# Side-chain substitutions in a minibinder for a CENP-V/GFA protein

A tryptophan on a β-strand marks the site on the target, a CENP-V/GFA domain-containing protein from Stappiaceae. The site also includes several asparagines, a proline-rich loop and two adjacent phenylalanines on a helix.

Target sequence: MPEFKGGCLCGAIQYEVTGKPVNMWNCHCTDCQKSSGASYATNVFVKVPDLTITKGEPDKFQHQADSGNTMTKEYCSNCGSQLFNGNSGRPAIKVIRAGTIDDPSFVVPRANIYASRALPAAIEGTEIPTFDEMPPDPSVFFSS

Starting design, a 63-residue minibinder: YGRLIKILKKFIKKALKKDQKEAYEYSEKIKEYLRKKNKNNKEAIELVDYYVDMFIIYVAAPV

Folding the sequences together gives this model.
């Protein structure tokens, strides 16, 4: 039994995940805003071996991050849904866009990152730990 | 598991001083080493994976 499933809007692409997510956060950076067309992206990090595409094949768009890493966005060419994001700095871990998950009730982001670029309404009244950029150290992600 | 957590925290402190590529490579080596040392302990392997993979996500900046 998979831990969770998801797919694109039109159903042409479907996937399953067999392991628990490594981490989850909301990213308000400009790249996430532009690539998703939303106020921010909720990113669910999974191990690549745990992810299986069960139907279809996403198309890919590659670009360079300011860090120099190659980012690979995977999307459905029929309906436009963005499903996954890869980062050459972490080849064994992939992002799943939470909006593509069939039952996202488990998704509890641990931080808002790059909130200096956030739409004010997207973070108004939040109780989630919020950082203007990346957290200054990884300790926020190791708390139970 | 307190001893293993102390080891993992020391690894993180050392890895934070490295550039992104060196930190990733160092992290993968430590993960393989600690998984091998704890190969018969499923809970220890999960703890190693949790700490190391969480750190890898942190150093591979999204921007």
């Amino acid at each position: 039994m998979p831990e969770f499933k998801g797919g694109c809007l039109c159903g042409a692409i479907q996937y399953e995940v067999t392991g628990k997510p490594v981490n989850m956060w909301n990213c308000h950076c400009t790249d996430c805003q532009k690539s998703s067309g939303a106020s921010y992206a909720t990113n669910v990090f999974v191990k690549v071996p745990d992810l299986t595409i069960t139907k279809g094949e996403p198309d890919k768009f590659q670009h360079q991050a300011d860090s120099g890493n190659t980012m690979t966005k995977e999307y459905c060419s029929n309906c436009g849904s963005q499903l996954f994001n890869g980062n050459s700095g972490r080849p064994a871990i992939k992002v799943i866009r939470a909006g593509t998950i069939d039952d996202p009730s488990f998704v509890v982001p641990r931080a808002n990152i790059y909130a200096s670029r956030a739409l004010p309404a997207a973070i108004e009244g939040t109780e989630i730990p919020t950082f203007d950029e990346m957290p200054p150290d990884p300790s926020v992600f190791f708390s139970s | 598991y307190g001893r293993l957590i102390k080891i993992l925290k020391k690894f993180i402190k050392k890895a934070l001083k490295k550039d992104q590529k060196e930190a990733y490579e160092y992290s993968e080596k430590i993960k393989e080493y600690l998984r091998k040392k704890n190969k018969n302990n499923k809970e220890a392997i999960e703890l190693v994976d949790y700490y190391v993979d969480m750190f890898i996500i942190y150093v591979a900046a999204p921007v």

All structures are computed, and every statement about binding comes from a prediction rather than a measurement.

Most starting contacts come from the binder's third helix and the loop that ends its chain. Binder I57 lies against target V22, W25, F45 and I93, while binder Y58 lies along the proline-rich loop. Each variant is built on, and compared with, the best design so far, called the template. Substitutions are always in the binder.

(1) Y24→A, Y51→F and I57→V. Predicted outcome: about the same affinity. In helix 2, A24 gives up the tyrosine's contact with target P91 and only grazes target G89. In helix 3, F51 still meets target F142, while V57 keeps target W25, F45 and I93 but no longer reaches V22. The surviving hydrophobic contacts may explain the tolerance. The starting design remains the template.

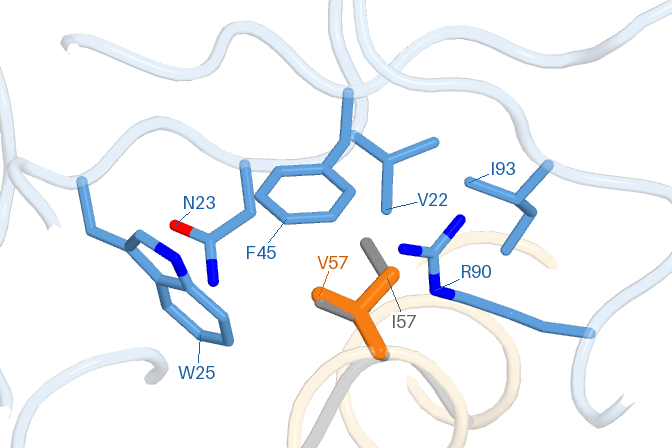
I57→V, with the old side chain in gray, the new one in orange, and target residues including V22, W25, F45 and I93 in blue. In every panel, a dashed line is a polar contact in that particular model; the description keeps to bonds found in a majority of the models.

(2) According to the structural model, Y50→F with A60→S leaves binding essentially unaffected. Both sit in helix 3. Without its hydroxyl, residue 50 loses hydrogen bonds to target R110 and the backbone of target F141, and only skims the surface. S60 keeps target R90 but not G89. The lost bonds appear dispensable in this combination, and the template is unchanged.

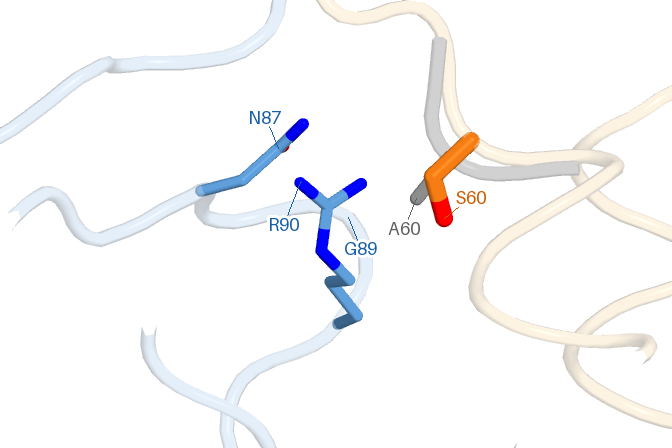
A60→S beside target N87, G89 and R90.

(3) Under A61→D, predicted affinity holds steady. This residue in the terminal loop exchanges a backbone hydrogen bond to target N87 for a hydrogen bond to target S67, which in turn loses its backbone pairing with binder V63. Gain and loss plausibly cancel, and the substitution is not kept.

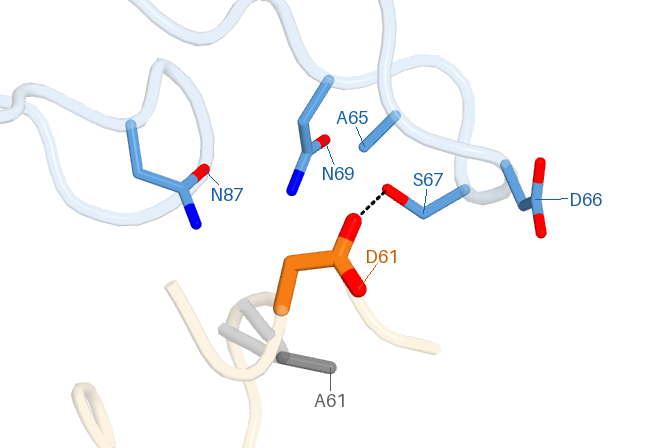
A61→D near target S67, N69 and N87.

(4) For D19→T, the prediction is little change in affinity. Neither side chain at this loop position makes lasting contact with the target. A salt bridge between binder D53 and target K47 disappears elsewhere, at no evident cost. The template keeps D19.

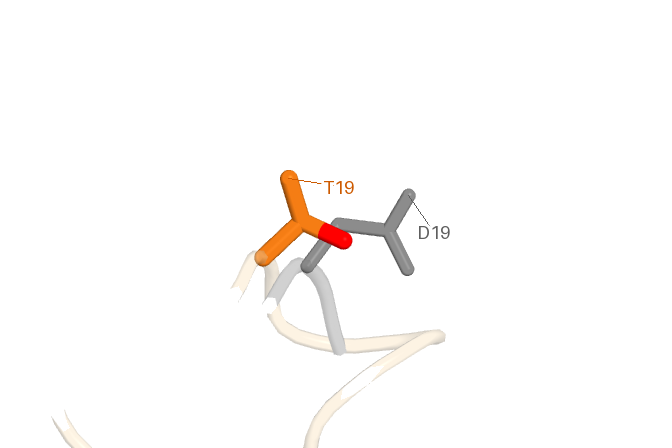
D19→T, with no target residue near enough to show.

(5) In the model, M54→Y decreases binding. The methionine in helix 3 rests against target N23, F141 and F142, whereas the tyrosine variant cannot be placed reliably. A rigid ring may be too bulky for a space that accepts a flexible chain. The variant is dropped.

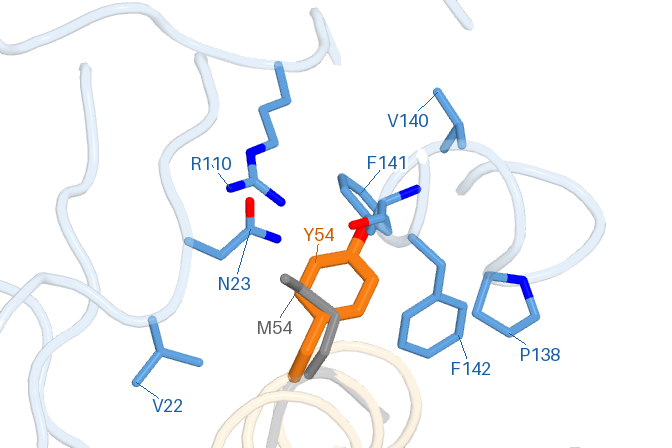
M54→Y overlaid on the template's pose, among target N23, R110, F141 and F142.

(6) With Y58→M, A60→Q and V63→K, computed affinity goes down. In the template, Y58 contacts target M134, P135, D137, P138 and F141 and hydrogen-bonds to the backbone of target residues 135–137. A60 lies against target G89 and R90, and V63 against target C29 and Y114. The variant has no dependable bound structure and is set aside. Losing the tyrosine's network is a likely cause, but its effect is not isolated.

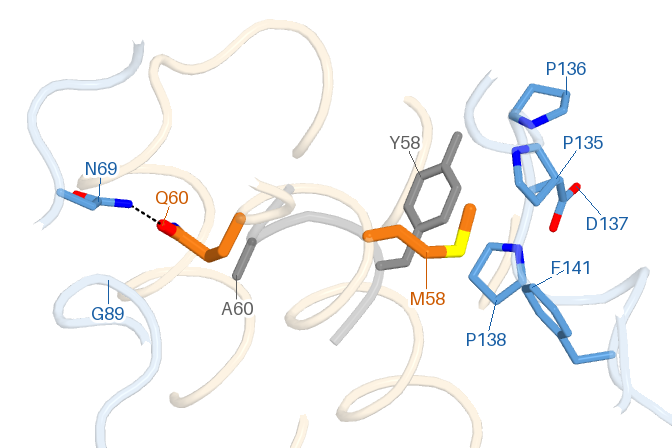
Y58→M and A60→Q, shown with target G89, P135, P136, D137, P138 and F141.

(7) L16→R, M54→E and A60→D. Predicted outcome: loss of affinity. Charges replace three nonpolar side chains: L16 of helix 1 on target P138, M54 on the target's phenylalanine pair, and A60 on target G89 and R90. Stripping water from these charges could be costly, but the binding geometry is uncertain and no single substitution can be blamed. None is retained.

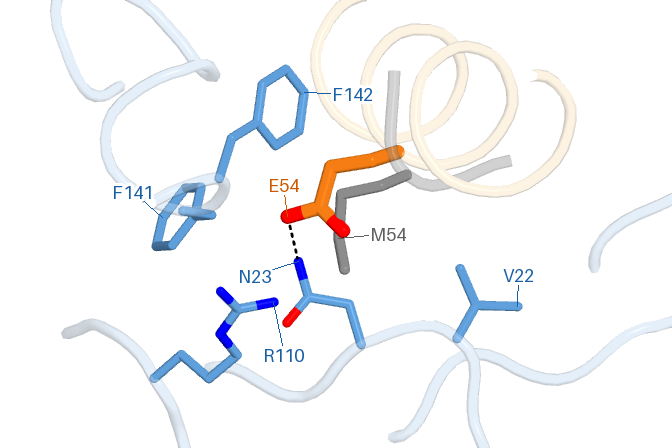
M54→E near target N23, R110, F141 and F142.

(8) The model indicates that Y50→K, I56→K and P62→H together weaken binding. The original side chains touch target F142 (Y50), target R90 and I93 (I56), and target Y114 and M134 (P62). The new contacts cannot be assigned with confidence. Repulsion between the lysines and target R110 and R90 is one possibility, and a looser terminal loop without its proline is another. The template stands.

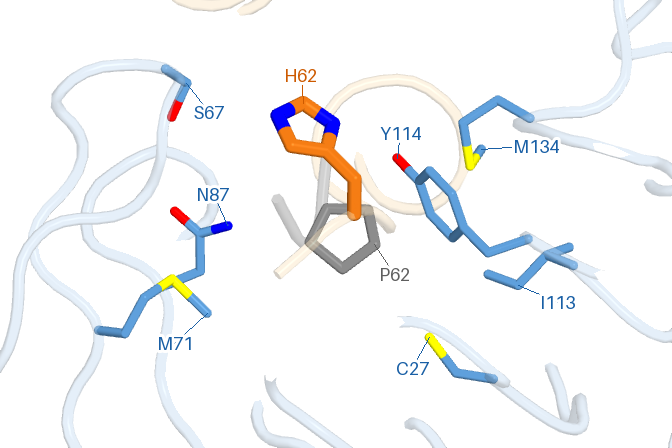
P62→H with target S67, N87, Y114 and M134.

(9) Under D49→N, expected affinity stays about level. The aspartate in helix 3 forms a salt bridge with target K47, which the neutral amide hardly reaches. This charge pair seems to contribute little, and the substitution is not adopted.

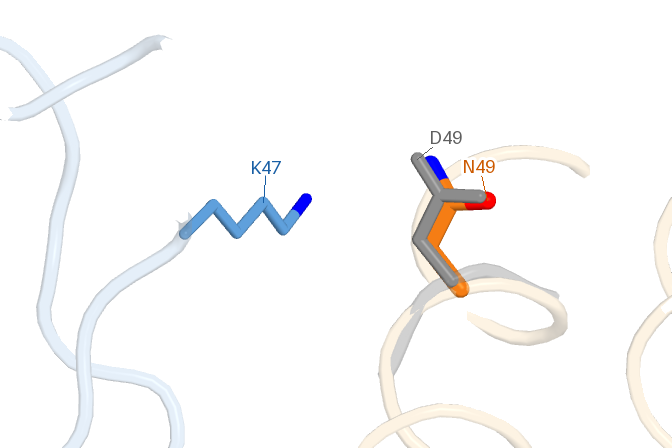
D49→N beside target K47.

(10) For A61→D, P62→A and V63→Q, the prediction is a gain of affinity. In the terminal loop, D61 now lies against target W25 and F45, hydrogen-bonds to target N87 and forms a salt bridge with target R90. A62 keeps target M134, and Q63 trades the valine's contacts for a backbone hydrogen bond to target Y114. Since A61→D alone makes little difference in variant 3, the gain appears to need one or both neighboring changes, perhaps because they let the loop rearrange. All three enter the template.

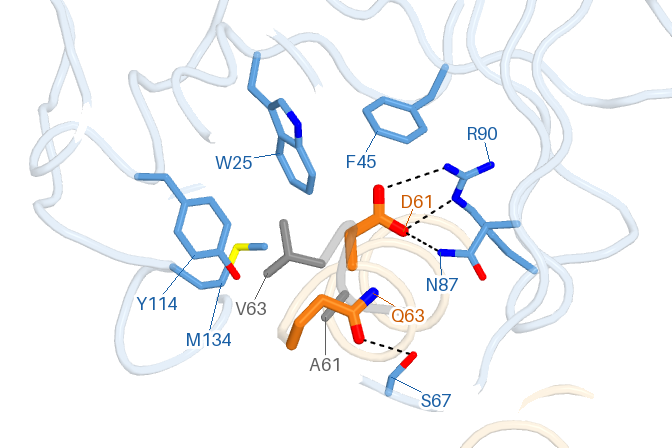
A61→D and V63→Q among target W25, F45, N87, R90 and Y114.

(11) According to the structural model, M54→T greatly increases binding. Threonine preserves contact with target F141 and F142 and hydrogen-bonds to target N23, which methionine only rests against. Its methyl and hydroxyl groups seem well matched to a spot where aromatic rings adjoin an amide. The gain comes even though binder R35 approaches the like-charged target K47 and binder D61 leaves target W25. T54 is carried forward.

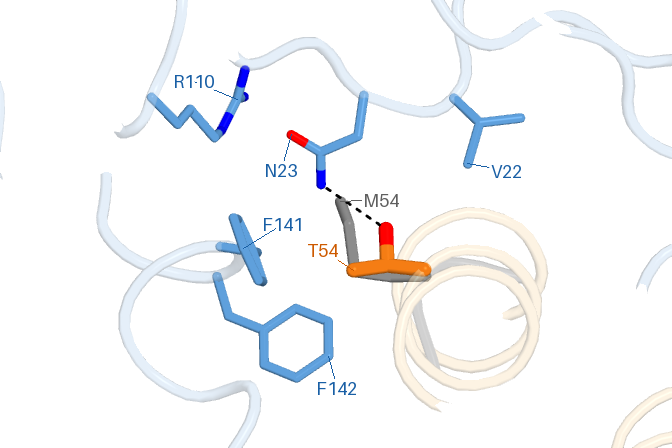
M54→T with target V22, N23, F141 and F142.

(12) With A60→L, predicted affinity falls. Leucine still touches target G89 and R90, but the backbone hydrogen bond that A60 makes to target N87 in this template is gone. Binder Y24 and I56 also lose contact with target P91 and R90, respectively, suggesting that the larger side chain pushes that target loop away. Alanine stays.

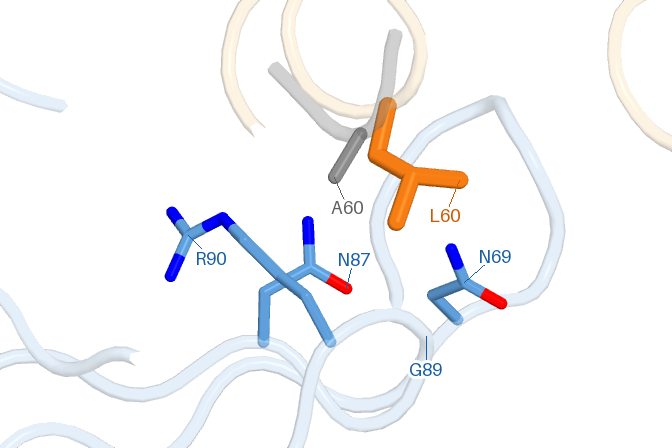
A60→L beside target N87, G89 and R90.

(13) I30→V and Y50→F. Predicted outcome: gain of affinity. Residue 30, in helix 2, has no persistent target contact before or after. F50 stays on target F142 but loses the hydrogen bonds to target R110 and F141. The contacts do not explain the gain, and neither substitution can take sole credit, especially as Y50→F brings no benefit alongside A60→S in variant 2. Both join the template.

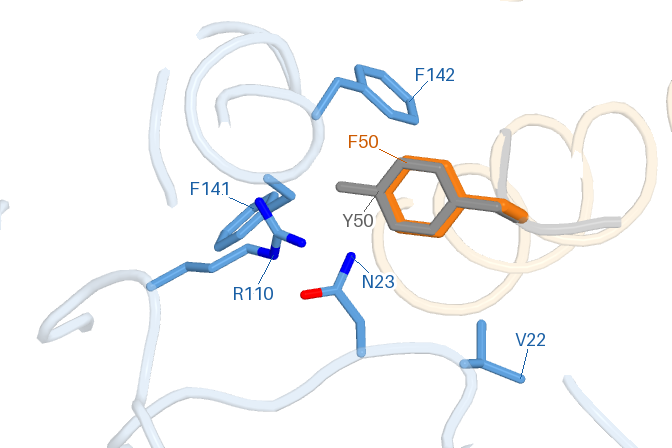
Y50→F near target R110, F141 and F142.

(14) In the model, I56→H reduces binding. Isoleucine in helix 3 lies against target R90, whereas histidine only brushes target R90 and I93. Binder I12 also loses target P138. An aliphatic side chain probably fits along the arginine's carbon stem better than a polar ring does. I56 is retained.

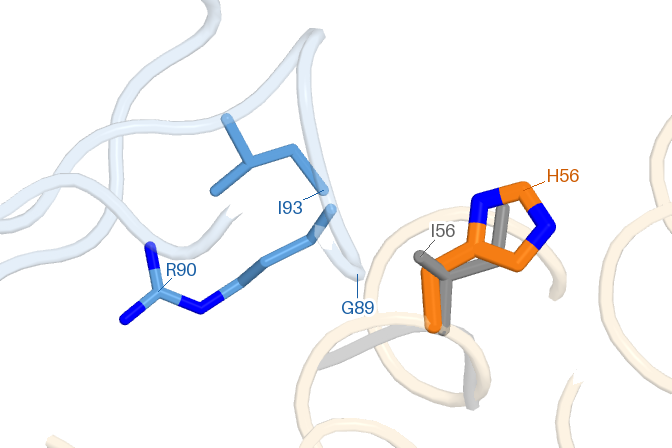
I56→H with target G89, R90 and I93.

(15) Under N38→Y, computed affinity is largely unchanged. Neither residue at this helix 2 position engages the target consistently, so the added ring has no evident partner. The template keeps N38.

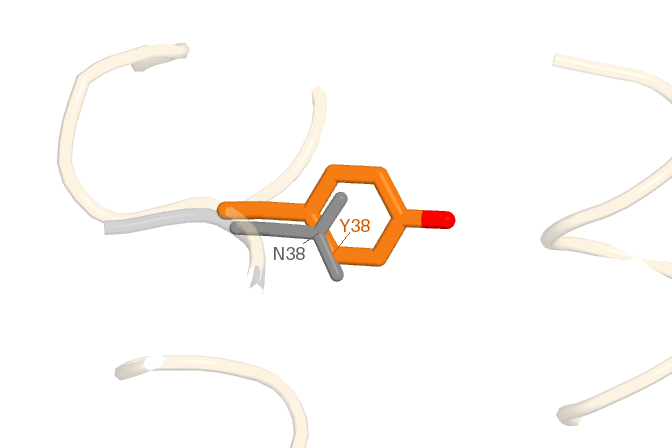
N38→Y, with no target residue within drawing range.

(16) For Y51→F, the prediction is no appreciable change in affinity. Either ring rests on target F142, suggesting, as in variant 1, that the hydroxyl is unnecessary. A hydrogen bond appears between binder Q20 and target N69 without clear benefit. Y51 remains.

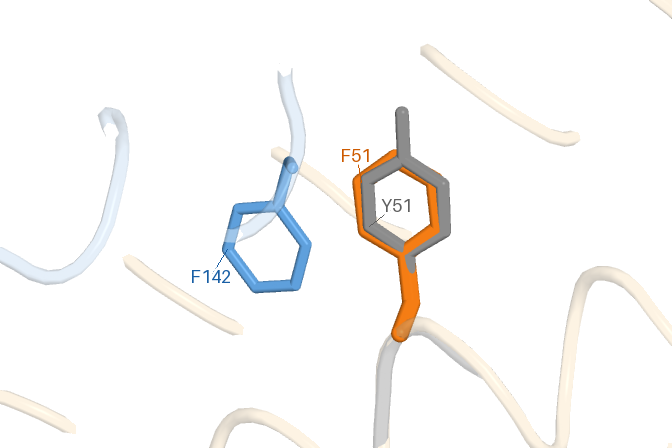
Y51→F beside target F142.

(17) The model indicates that D61→L lowers binding. In the current template, D61 hydrogen-bonds to target Y114 and touches target M134. Leucine keeps M134, bonds to Y114 through its backbone and adds target W25, but binder A60 loses its backbone bond to target N87. Extra nonpolar contact apparently fails to offset the altered polar network, and the variant is dropped.

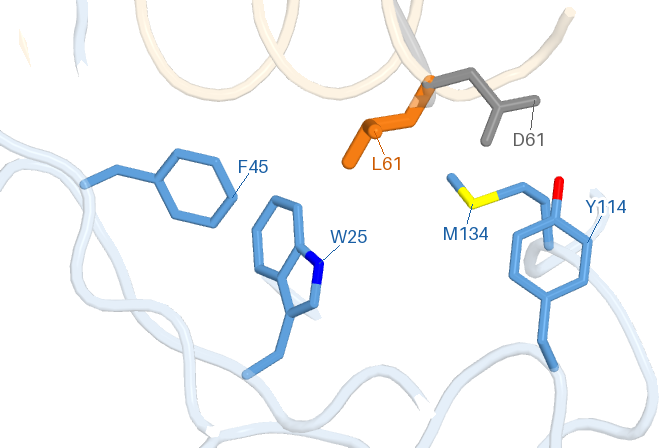
D61→L among target W25, F45, Y114 and M134.

(18) Under T54→V, predicted affinity drops sharply. Valine has nearly the shape of threonine and still meets target F141 and F142, but a methyl replaces the hydroxyl and the hydrogen bond to target N23 is lost. Although several contacts shift elsewhere, this close comparison points to that bond as the main reason threonine outperforms both valine and methionine. T54 stays.

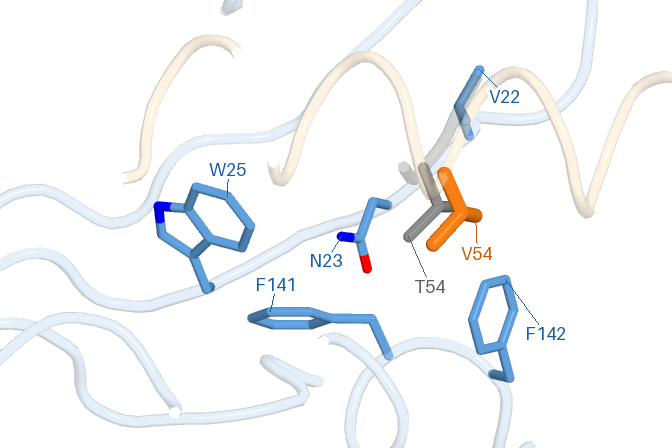
T54→V with target N23, W25, F141 and F142.

The best design is variant 13, which carries I30→V, Y50→F, M54→T, A61→D, P62→A and V63→Q. It is predicted to bind far better than the starting design, and its interface is modelled with confidence.

Final sequence: YGRLIKILKKFIKKALKKDQKEAYEYSEKVKEYLRKKNKNNKEAIELVDFYVDTFIIYVADAQ

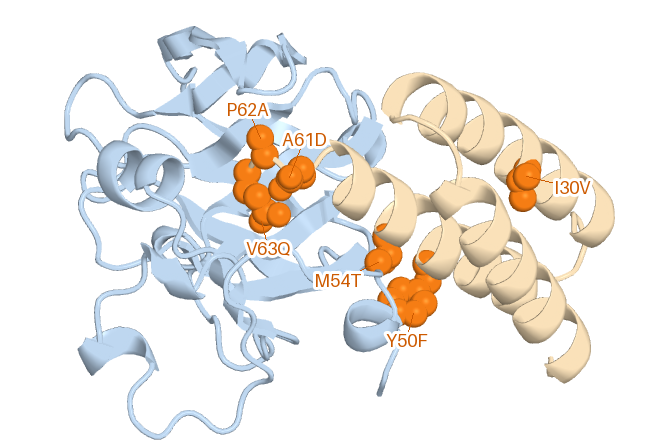
The final complex, with the target in pale blue, the binder in pale orange and side chains that differ from the start as orange spheres.

The predictions favor an interface carried by binder helix 3 and the terminal loop. The clearest preference is at position 54, for a small side chain that can hydrogen-bond to target N23 while touching target F141 and F142. Around it, the favored design has aromatic rings at 50 and 51 against target F142, aliphatic residues at 56 against target R90 and at 57 over target W25 and F45, and a small residue at 60. Binder Y58 makes extensive contacts with the target's proline-rich loop, although it is never varied alone. In the terminal loop, D61, A62 and Q63 are favored as a set, with partners that shift between models.

The predictions disfavor tyrosine or valine at 54, histidine at 56, and leucine at 60 or 61. They also disfavor the combinations that put charges on the packing positions of helix 3. Salt bridges to target K47 appear individually dispensable.